Antibody Fv designs against a DUF4911 domain-containing protein

Target, a bacterial DUF4911 domain-containing protein: MPVPLPTIDDDALVWRRIRVPERDVGFVRGVLEASEGLACMFAEKGGDLMLVSPSSQEQRLDEVIDDLRVELGAIVTERGANGGRKREPSSDGHA

Starting Fv, numbered sequentially along each chain: VH: QVQLVQSGAEVKKPGASVKVSCKASGYTYTHYLNSWVRQAPGQGLEWMGVIAQSRRTKYAQKLQGRVTMTTDTSTSTAYMELRSLRSDDTAVYYCARSEYYAMEVWGQGTTVTVSS VL: DIQMTQSPSSLSASVGDRVTITCRASEDIDLDLSWYQQKPGKAPKLLIYAATKLFTGVPSRFSGSGSGTDFTLTISSLQPEDFATYYCQQSYGEITFGQGTKLEIK

Co-folded model of the target and the binder:
């Protein structure tokens, strides 16, 4: 089930949808787990992955994705950011 | 507009090496792959390999050991070197870059002729 | 390696014709297929990615379909500038191209 990014009022996230061979999903999970704070991974059928990261980690995320593209033949199928800049005062409590 | 401009045509003898350059201009992208694809006369496209900005590489299995791909980020230039040339390495060599889902931008091609 | 077999190898057609070119993968590649157009003396140009998605700036007469092992590129009404060689490419495994389909004027 894909992450419903627009359902939360967190404008500091970026996301990438990537496709990898299904046999490699565990490897991608391991890379992200070893990369503390980089991204959350949400898997769908057939190696379709959604990676969600704080916007502050965007460059680091894209560097890891590029390495996955080289190593696994990963394909980036979508990319985006959820709002980016806050619309509210910082007192709304999100990080 | 992004352009990839490759070095000029080369004529080589069997056993030599060739190094083709691929310079990006107008480029503002920070996350891309550099791929190399060749095409022998009258033949189809053959993928040779890829290099990321991290310098991580993957080469086509049949070329492993004969090909080296590098980048020079200070000049926005990628290089492909093919060693121990044979006559069946005669081809047009293309560089291509992808930001996201395919090879979106291609260089003009570099003709390499290997003849005795 | 995943082999990509295009059919036909060459094809003659007239302006205005509907043209289909097929590409078959030797194993299931999901949607990881792209189509390229190449004119003589020129670099390839991307037409279709992810099997069905039209690349920016490509005319809407081009469309892609299929998943798994069987894929089709369709040109709904052939134009003079469409006479070229067409290649499919998979990226599920080590990148490989089909052998090409040469589309010639009849």

All structures and outcomes here come from computation, not from experiment.

Design 1 takes the starting Fv as its template and makes heavy-chain H31T in CDR-H1, where histidine rests against target Asp62. The result is probably a better binder. Threonine touches the same residue, so the contacts do not explain the gain. H31T enters the template.

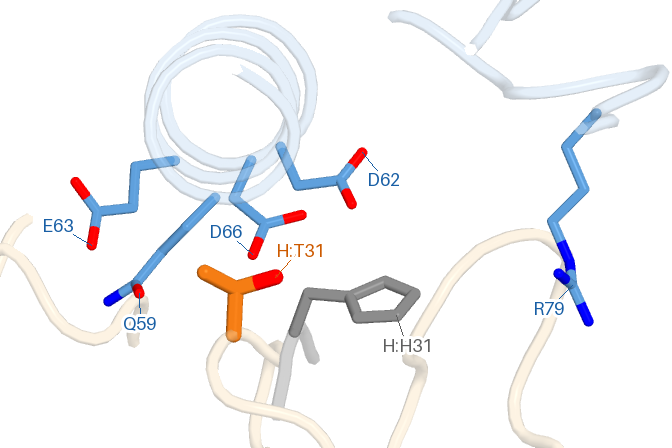
Heavy-chain H31T near target Asp62 and Asp66, with the old side chain gray, the new one orange and target residues blue. Throughout, dashed lines are the polar contacts of just the one model drawn; the discussion ignores those that don't recur across predictions.

Design 2 tries heavy-chain K58S, Y100T and Y101K. Lys58 in CDR-H2 contacts target Val70 and Glu71, while the CDR-H3 tyrosines reach target Arg69, Val76, Thr77 and Arg79. Modelled binding drops sharply. No reliable pose emerges, so the cause cannot be traced, and the template stays.

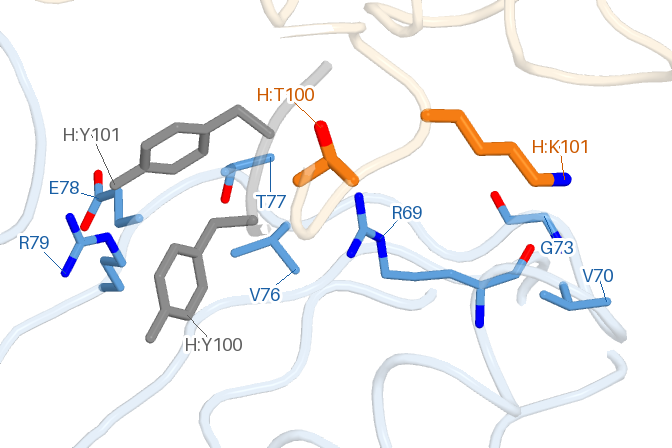
Heavy-chain Y100T and Y101K, laid onto the earlier pose, near target Arg69, Val76 and Arg79.

Design 3 makes light-chain D30E, L31D and D32W in CDR-L1. Both aspartates form salt bridges with target Arg19, which Leu31 only grazes, and Asp32 also meets target Ile75. Predicted affinity rises above the template's, and all three changes are kept.

In a shifted pose, light-chain Asp31 takes over the salt bridge, and Trp32 covers target Arg19, Val20, Pro21 and Ile75. Light-chain Glu30 hydrogen-bonds to the backbone of target Glu22 despite their like charges, and light-chain Tyr92 gains target Arg23. CDR-H1 loses contacts with target Asp62 and Asp66. The broad indole plausibly suits this partly nonpolar patch, though no change is isolated.

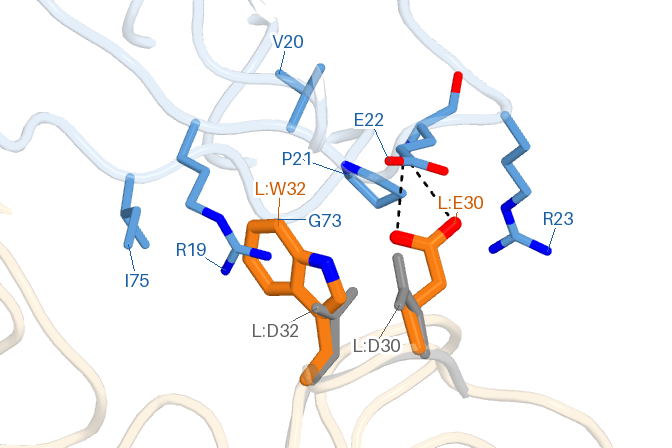
Light-chain D32W and D30E near target Arg19, Pro21, Glu22 and Ile75, with the old binder laid onto the new pose.

Design 4 combines heavy-chain Y100G and M103L in CDR-H3 with light-chain G93S and I95P in CDR-L3. Tyr100 skims the target strand around Val76, Gly93 skims target Arg23, and the others have no stable contact. According to the prediction, the binder holds the target better, and this becomes the template.

The new residues make little contact themselves. However, heavy-chain Glu99 now reaches target Ile75 and the Val76 backbone, and heavy-chain Tyr101 hydrogen-bonds to the backbone of target Val70. A flexible glycine may let the loop settle, outweighing contacts lost at target Arg69 and Glu71.

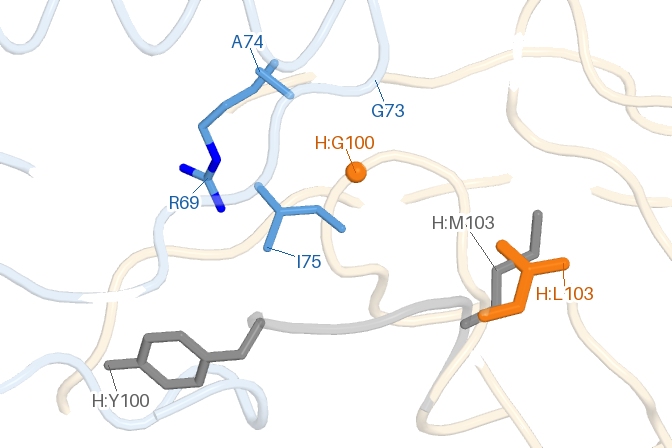
Heavy-chain Y100G and M103L with target Arg69, Gly73 and Ile75, the old binder laid onto the new pose.

Design 5 makes heavy-chain L33H, R56L and Y101D, plus light-chain Y49F at a framework site off the interface. Leu33 touches target Arg69, Arg56 pairs with target Asp67, and Tyr101 lies along target Val70 to Gly73. Placed in the template, these changes shift predicted binding very unfavorably and are dropped. The pose moves, Leu56 cannot form the salt bridge, and Asp101 turns to target Arg19 and Ile75. Losing the tyrosine's hold on the end of the target helix is a likely contributor.

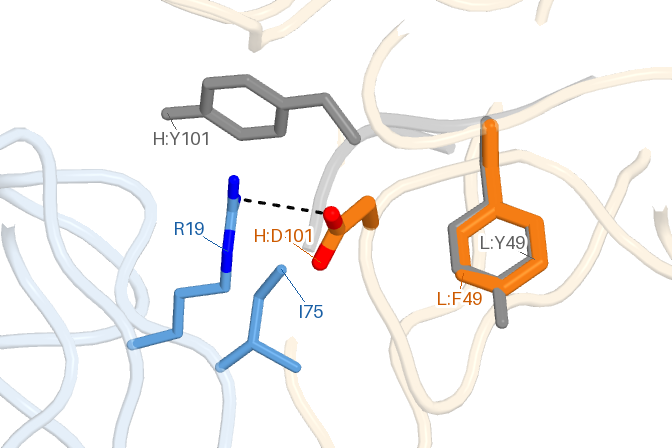
Heavy-chain Y101D and light-chain Y49F with target Arg19 and Ile75, the old binder laid onto the new pose.

Design 6 revisits two of those sites with heavy-chain L33K and Y101F, adding light-chain Y92F and S93N. Tyr92 lies against target Pro21 and Arg23, and Ser93 brushes the latter. The variant shows a large loss in predicted affinity and is set aside. Phe92 keeps its packing but loses a backbone hydrogen bond. Lys33 brings positive charge beside target Arg69, and Phe101, lacking the hydroxyl, has no lasting contact. Repulsion and lost hydrogen bonds may both matter.

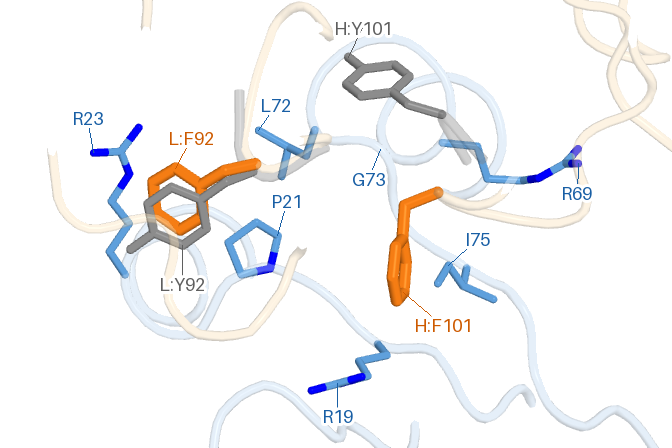
Heavy-chain Y101F and light-chain Y92F with target Pro21, Arg23, Leu72 and Gly73.

Design 7 makes heavy-chain S54G and G100S with light-chain Y49F and S91Y. Ser54 lightly touches target Asp66, Gly100 the region around target Ala74, and Ser91 target Leu72, while Tyr49 has no steady partner. This is probably a worse binder, so the template stands. The pose shifts and Ser100 meets target Ile75, while heavy-chain Glu99 and Tyr101 lose hydrogen bonds to target Val76 and Glu71. Added bulk at either Ser100 or Tyr91 may unseat CDR-H3.

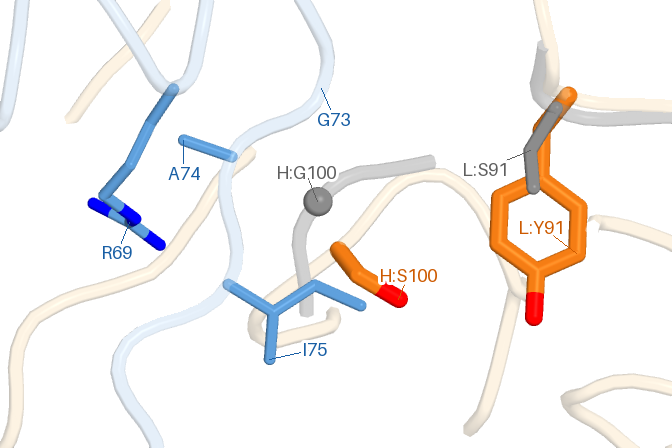
Heavy-chain G100S and light-chain S91Y with target Arg69, Ala74 and Ile75.

Design 8 tries heavy-chain L33T, S54G and T57H. Leu33 leans on target Arg69, and the two CDR-H2 residues graze target Asp66, Val70 and Glu71. Modelled binding holds steady, and the template is retained. Thr33 keeps its partner, and heavy-chain Val50 and Ala52 gain contact with target Val70 and Asp66. These sites seem tolerant of such changes.

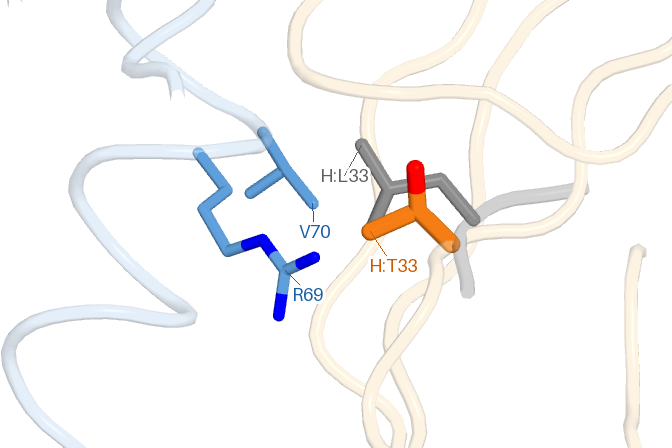
Heavy-chain L33T beside target Arg69 and Val70.

Design 9 makes heavy-chain T30N, T31E, R56T and R97N. Thr31 brushes target Arg69 and Arg56 contacts target Asp67 and Val70, while the others lack steady contacts. Predicted affinity sinks below the template's, and nothing is kept. Glu31 pairs with target Arg79 but nears the like-charged Asp62, and Thr56 hydrogen-bonds to target Asp67. Heavy-chain Glu99 and Tyr101 again lose bonds to the target backbone, which may cost more than the new contacts supply.

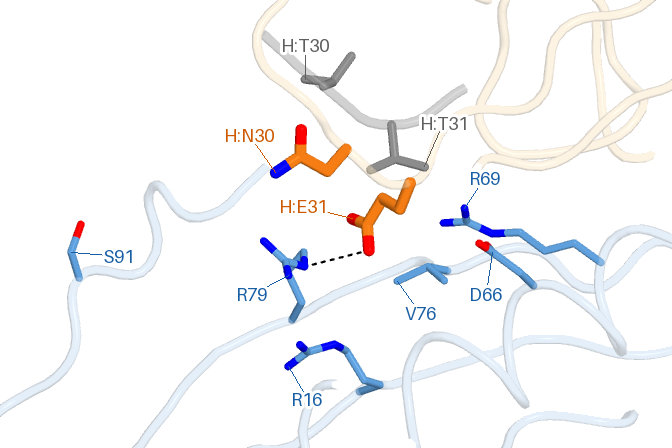
Heavy-chain T31E and T30N near target Asp66, Arg69 and Arg79.

Design 10 makes heavy-chain Y29F, at a CDR-H1 site with no stable target contact. According to the prediction, the binder is no better or worse at holding the target. Phenylalanine also stays unengaged, suggesting that this hydroxyl matters little. The template keeps tyrosine.

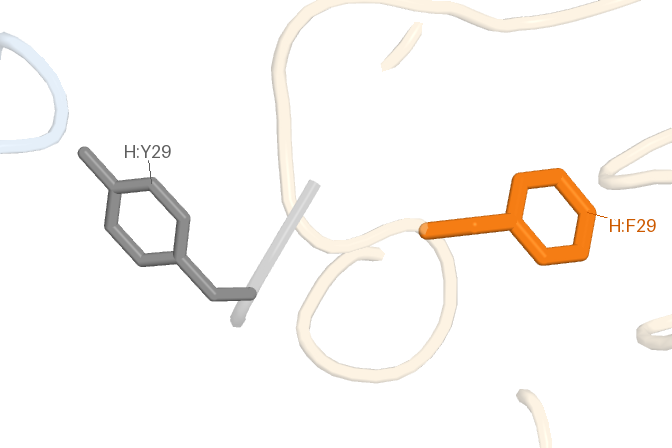
Heavy-chain Y29F, with the old binder laid onto the new pose and no target residue close enough to draw.

Design 11 makes light-chain E94S in CDR-L3, where glutamate has no lasting partner on the target. Placed in the template, it leaves predicted binding where it was and is not adopted. Serine finds no partner either, so this charge appears dispensable.

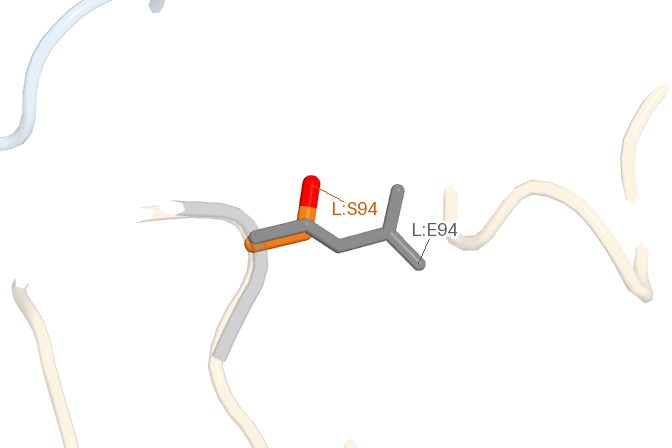
Light-chain E94S, with no target residue close enough to draw.

Design 12 makes heavy-chain Q53S and R56A in CDR-H2 and A102I in CDR-H3. Of the old residues, only Arg56 engages the target, at Asp67 and Val70. The variant shows a gain in predicted affinity and becomes the template.

Ala56 gives up the salt bridge but still touches target Val70, Ser53 grazes target Asp66, and Ile102 sits against target Ile75. Heavy-chain Val50, Ala52 and Glu99 add packing against target Val70, Asp66 and Val76, respectively. A closer nonpolar fit seems to more than repay the lost charge pair.

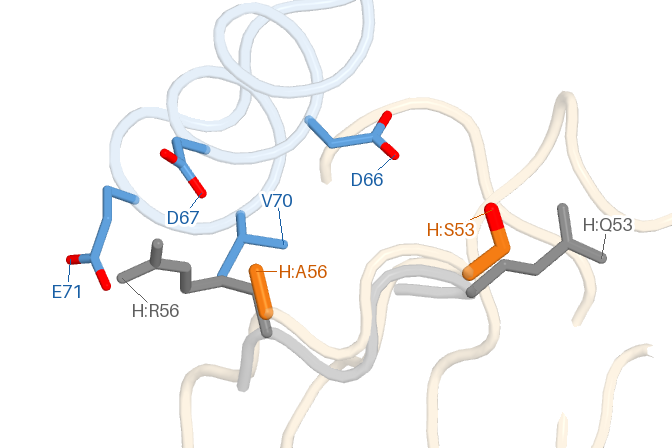
Heavy-chain R56A and Q53S near target Asp66, Asp67 and Val70.

Design 13 makes heavy-chain S98Y in CDR-H3, where serine only just reaches target Arg69. This is probably a far worse binder, and serine stays. The ring makes only glancing contact, while heavy-chain Ala56 and Tyr101 lose packing with target Val70, as heavy-chain Glu99 does with target Val76. Its bulk likely props the interface apart.

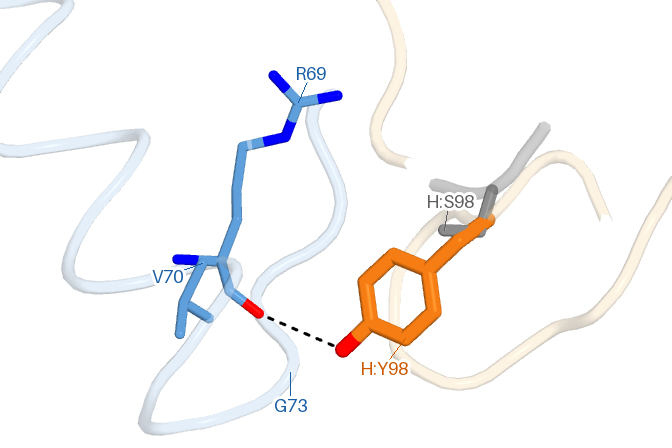
Heavy-chain S98Y near target Arg69, Val70 and Gly73.

Design 14 tries heavy-chain T31D, E99Y and Y101L. In the template, the Thr31 backbone bonds to target Arg69 and Arg79, Glu99 forms a salt bridge with that same Arg69, and Tyr101 bonds to the target backbone at Val70 and Glu71. Modelled binding drops, and the changes are discarded. Asp31 pairs with target Arg79, but Tyr99 loses its salt bridge and Leu101 touches only target Gly73. Heavy-chain Ile102 also leaves target Ile75. The CDR-H3 losses probably dominate.

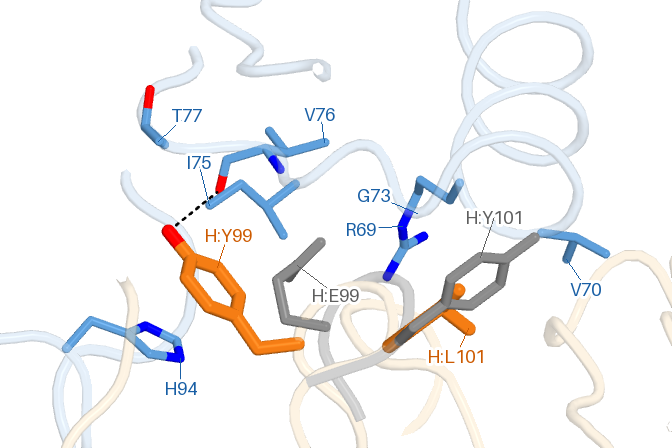
Heavy-chain E99Y and Y101L near target Arg69, Gly73, Ile75 and Val76.

Design 15 makes heavy-chain L33V and S53D with light-chain D31Y. Leu33 contacts target Arg69, Ser53 skims target Asp66, and Asp31 pairs with target Arg19. Predicted affinity sinks far below that of the template, which stays. The pose moves, Val33 lands on target Cys40 and Phe42, and neither Asp53 nor Tyr31 holds a contact. Removing the salt bridge, or placing an acid near target Asp66, could explain the displacement.

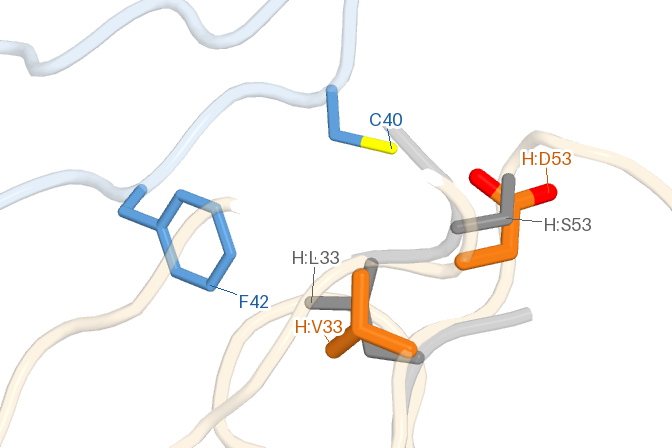
Heavy-chain L33V and S53D with target Cys40 and Phe42, the old binder laid onto the new pose.

Design 16 makes heavy-chain T31A, A52Q and S54M with light-chain E30D. Thr31 bonds to target Arg69 and Arg79, Ala52 and Ser54 sit by target Asp66, and Glu30 bonds to the target backbone at Glu22 and Arg23. According to the prediction, the binder is worse at holding the target, so the template stands. Gln52 gains a hydrogen bond to target Asp66, but Ala31 loses target Arg79 and Met54 is unengaged. Asp30 loses the backbone bonds while staying near the charge of target Glu22, perhaps because it is too short.

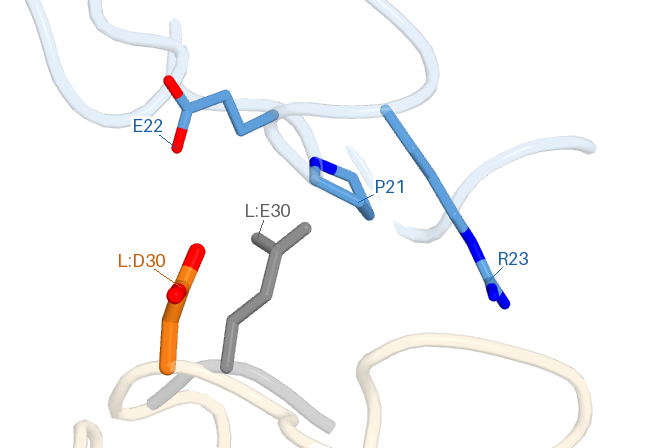
Light-chain E30D near target Pro21, Glu22 and Arg23.

The best overall is design 12, predicted to bind far better than the start, with a confidently modelled interface. It carries heavy-chain H31T, Q53S, R56A, Y100G, A102I and M103L, and light-chain D30E, L31D, D32W, G93S and I95P.

Final sequence: VH: QVQLVQSGAEVKKPGASVKVSCKASGYTYTTYLNSWVRQAPGQGLEWMGVIASSRATKYAQKLQGRVTMTTDTSTSTAYMELRSLRSDDTAVYYCARSEGYILEVWGQGTTVTVSS VL: DIQMTQSPSSLSASVGDRVTITCRASEDIEDWLSWYQQKPGKAPKLLIYAATKLFTGVPSRFSGSGSGTDFTLTISSLQPEDFATYYCQQSYSEPTFGQGTKLEIK

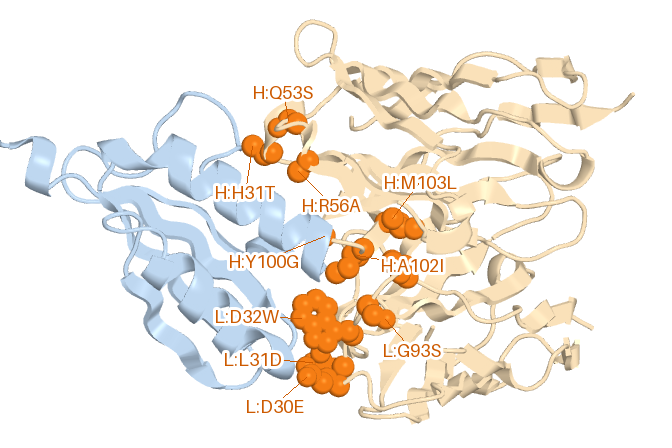
The final complex, with the target pale blue, the binder pale orange and side chains that differ from the start as orange spheres.

The predictions favor a binder that grips the target from Arg69 to Val76 with CDR-H3, although most positions are tested only in combination. On the heavy chain, that means Glu99 for target Arg69 and the Val76 backbone, Tyr101 with its hydroxyl at the helix end, and nonpolar Ile102 against target Ile75. Heavy-chain positions 98 and 100 do best small, and position 33 uncharged. In CDR-H2, compact Val50 and Ala56 join Lys58 around target Val70, with no need for a salt bridge to target Asp67.

On the light chain, the predictions favor Glu30 long enough to reach the target backbone, acidic Asp31 for target Arg19, and aromatic Trp32 and Tyr92 around target Pro21. They disfavor bulk at heavy-chain position 98 and, less directly, replacing heavy-chain Tyr101, putting positive charge beside target Arg69, or leaving target Arg19 without an acidic partner.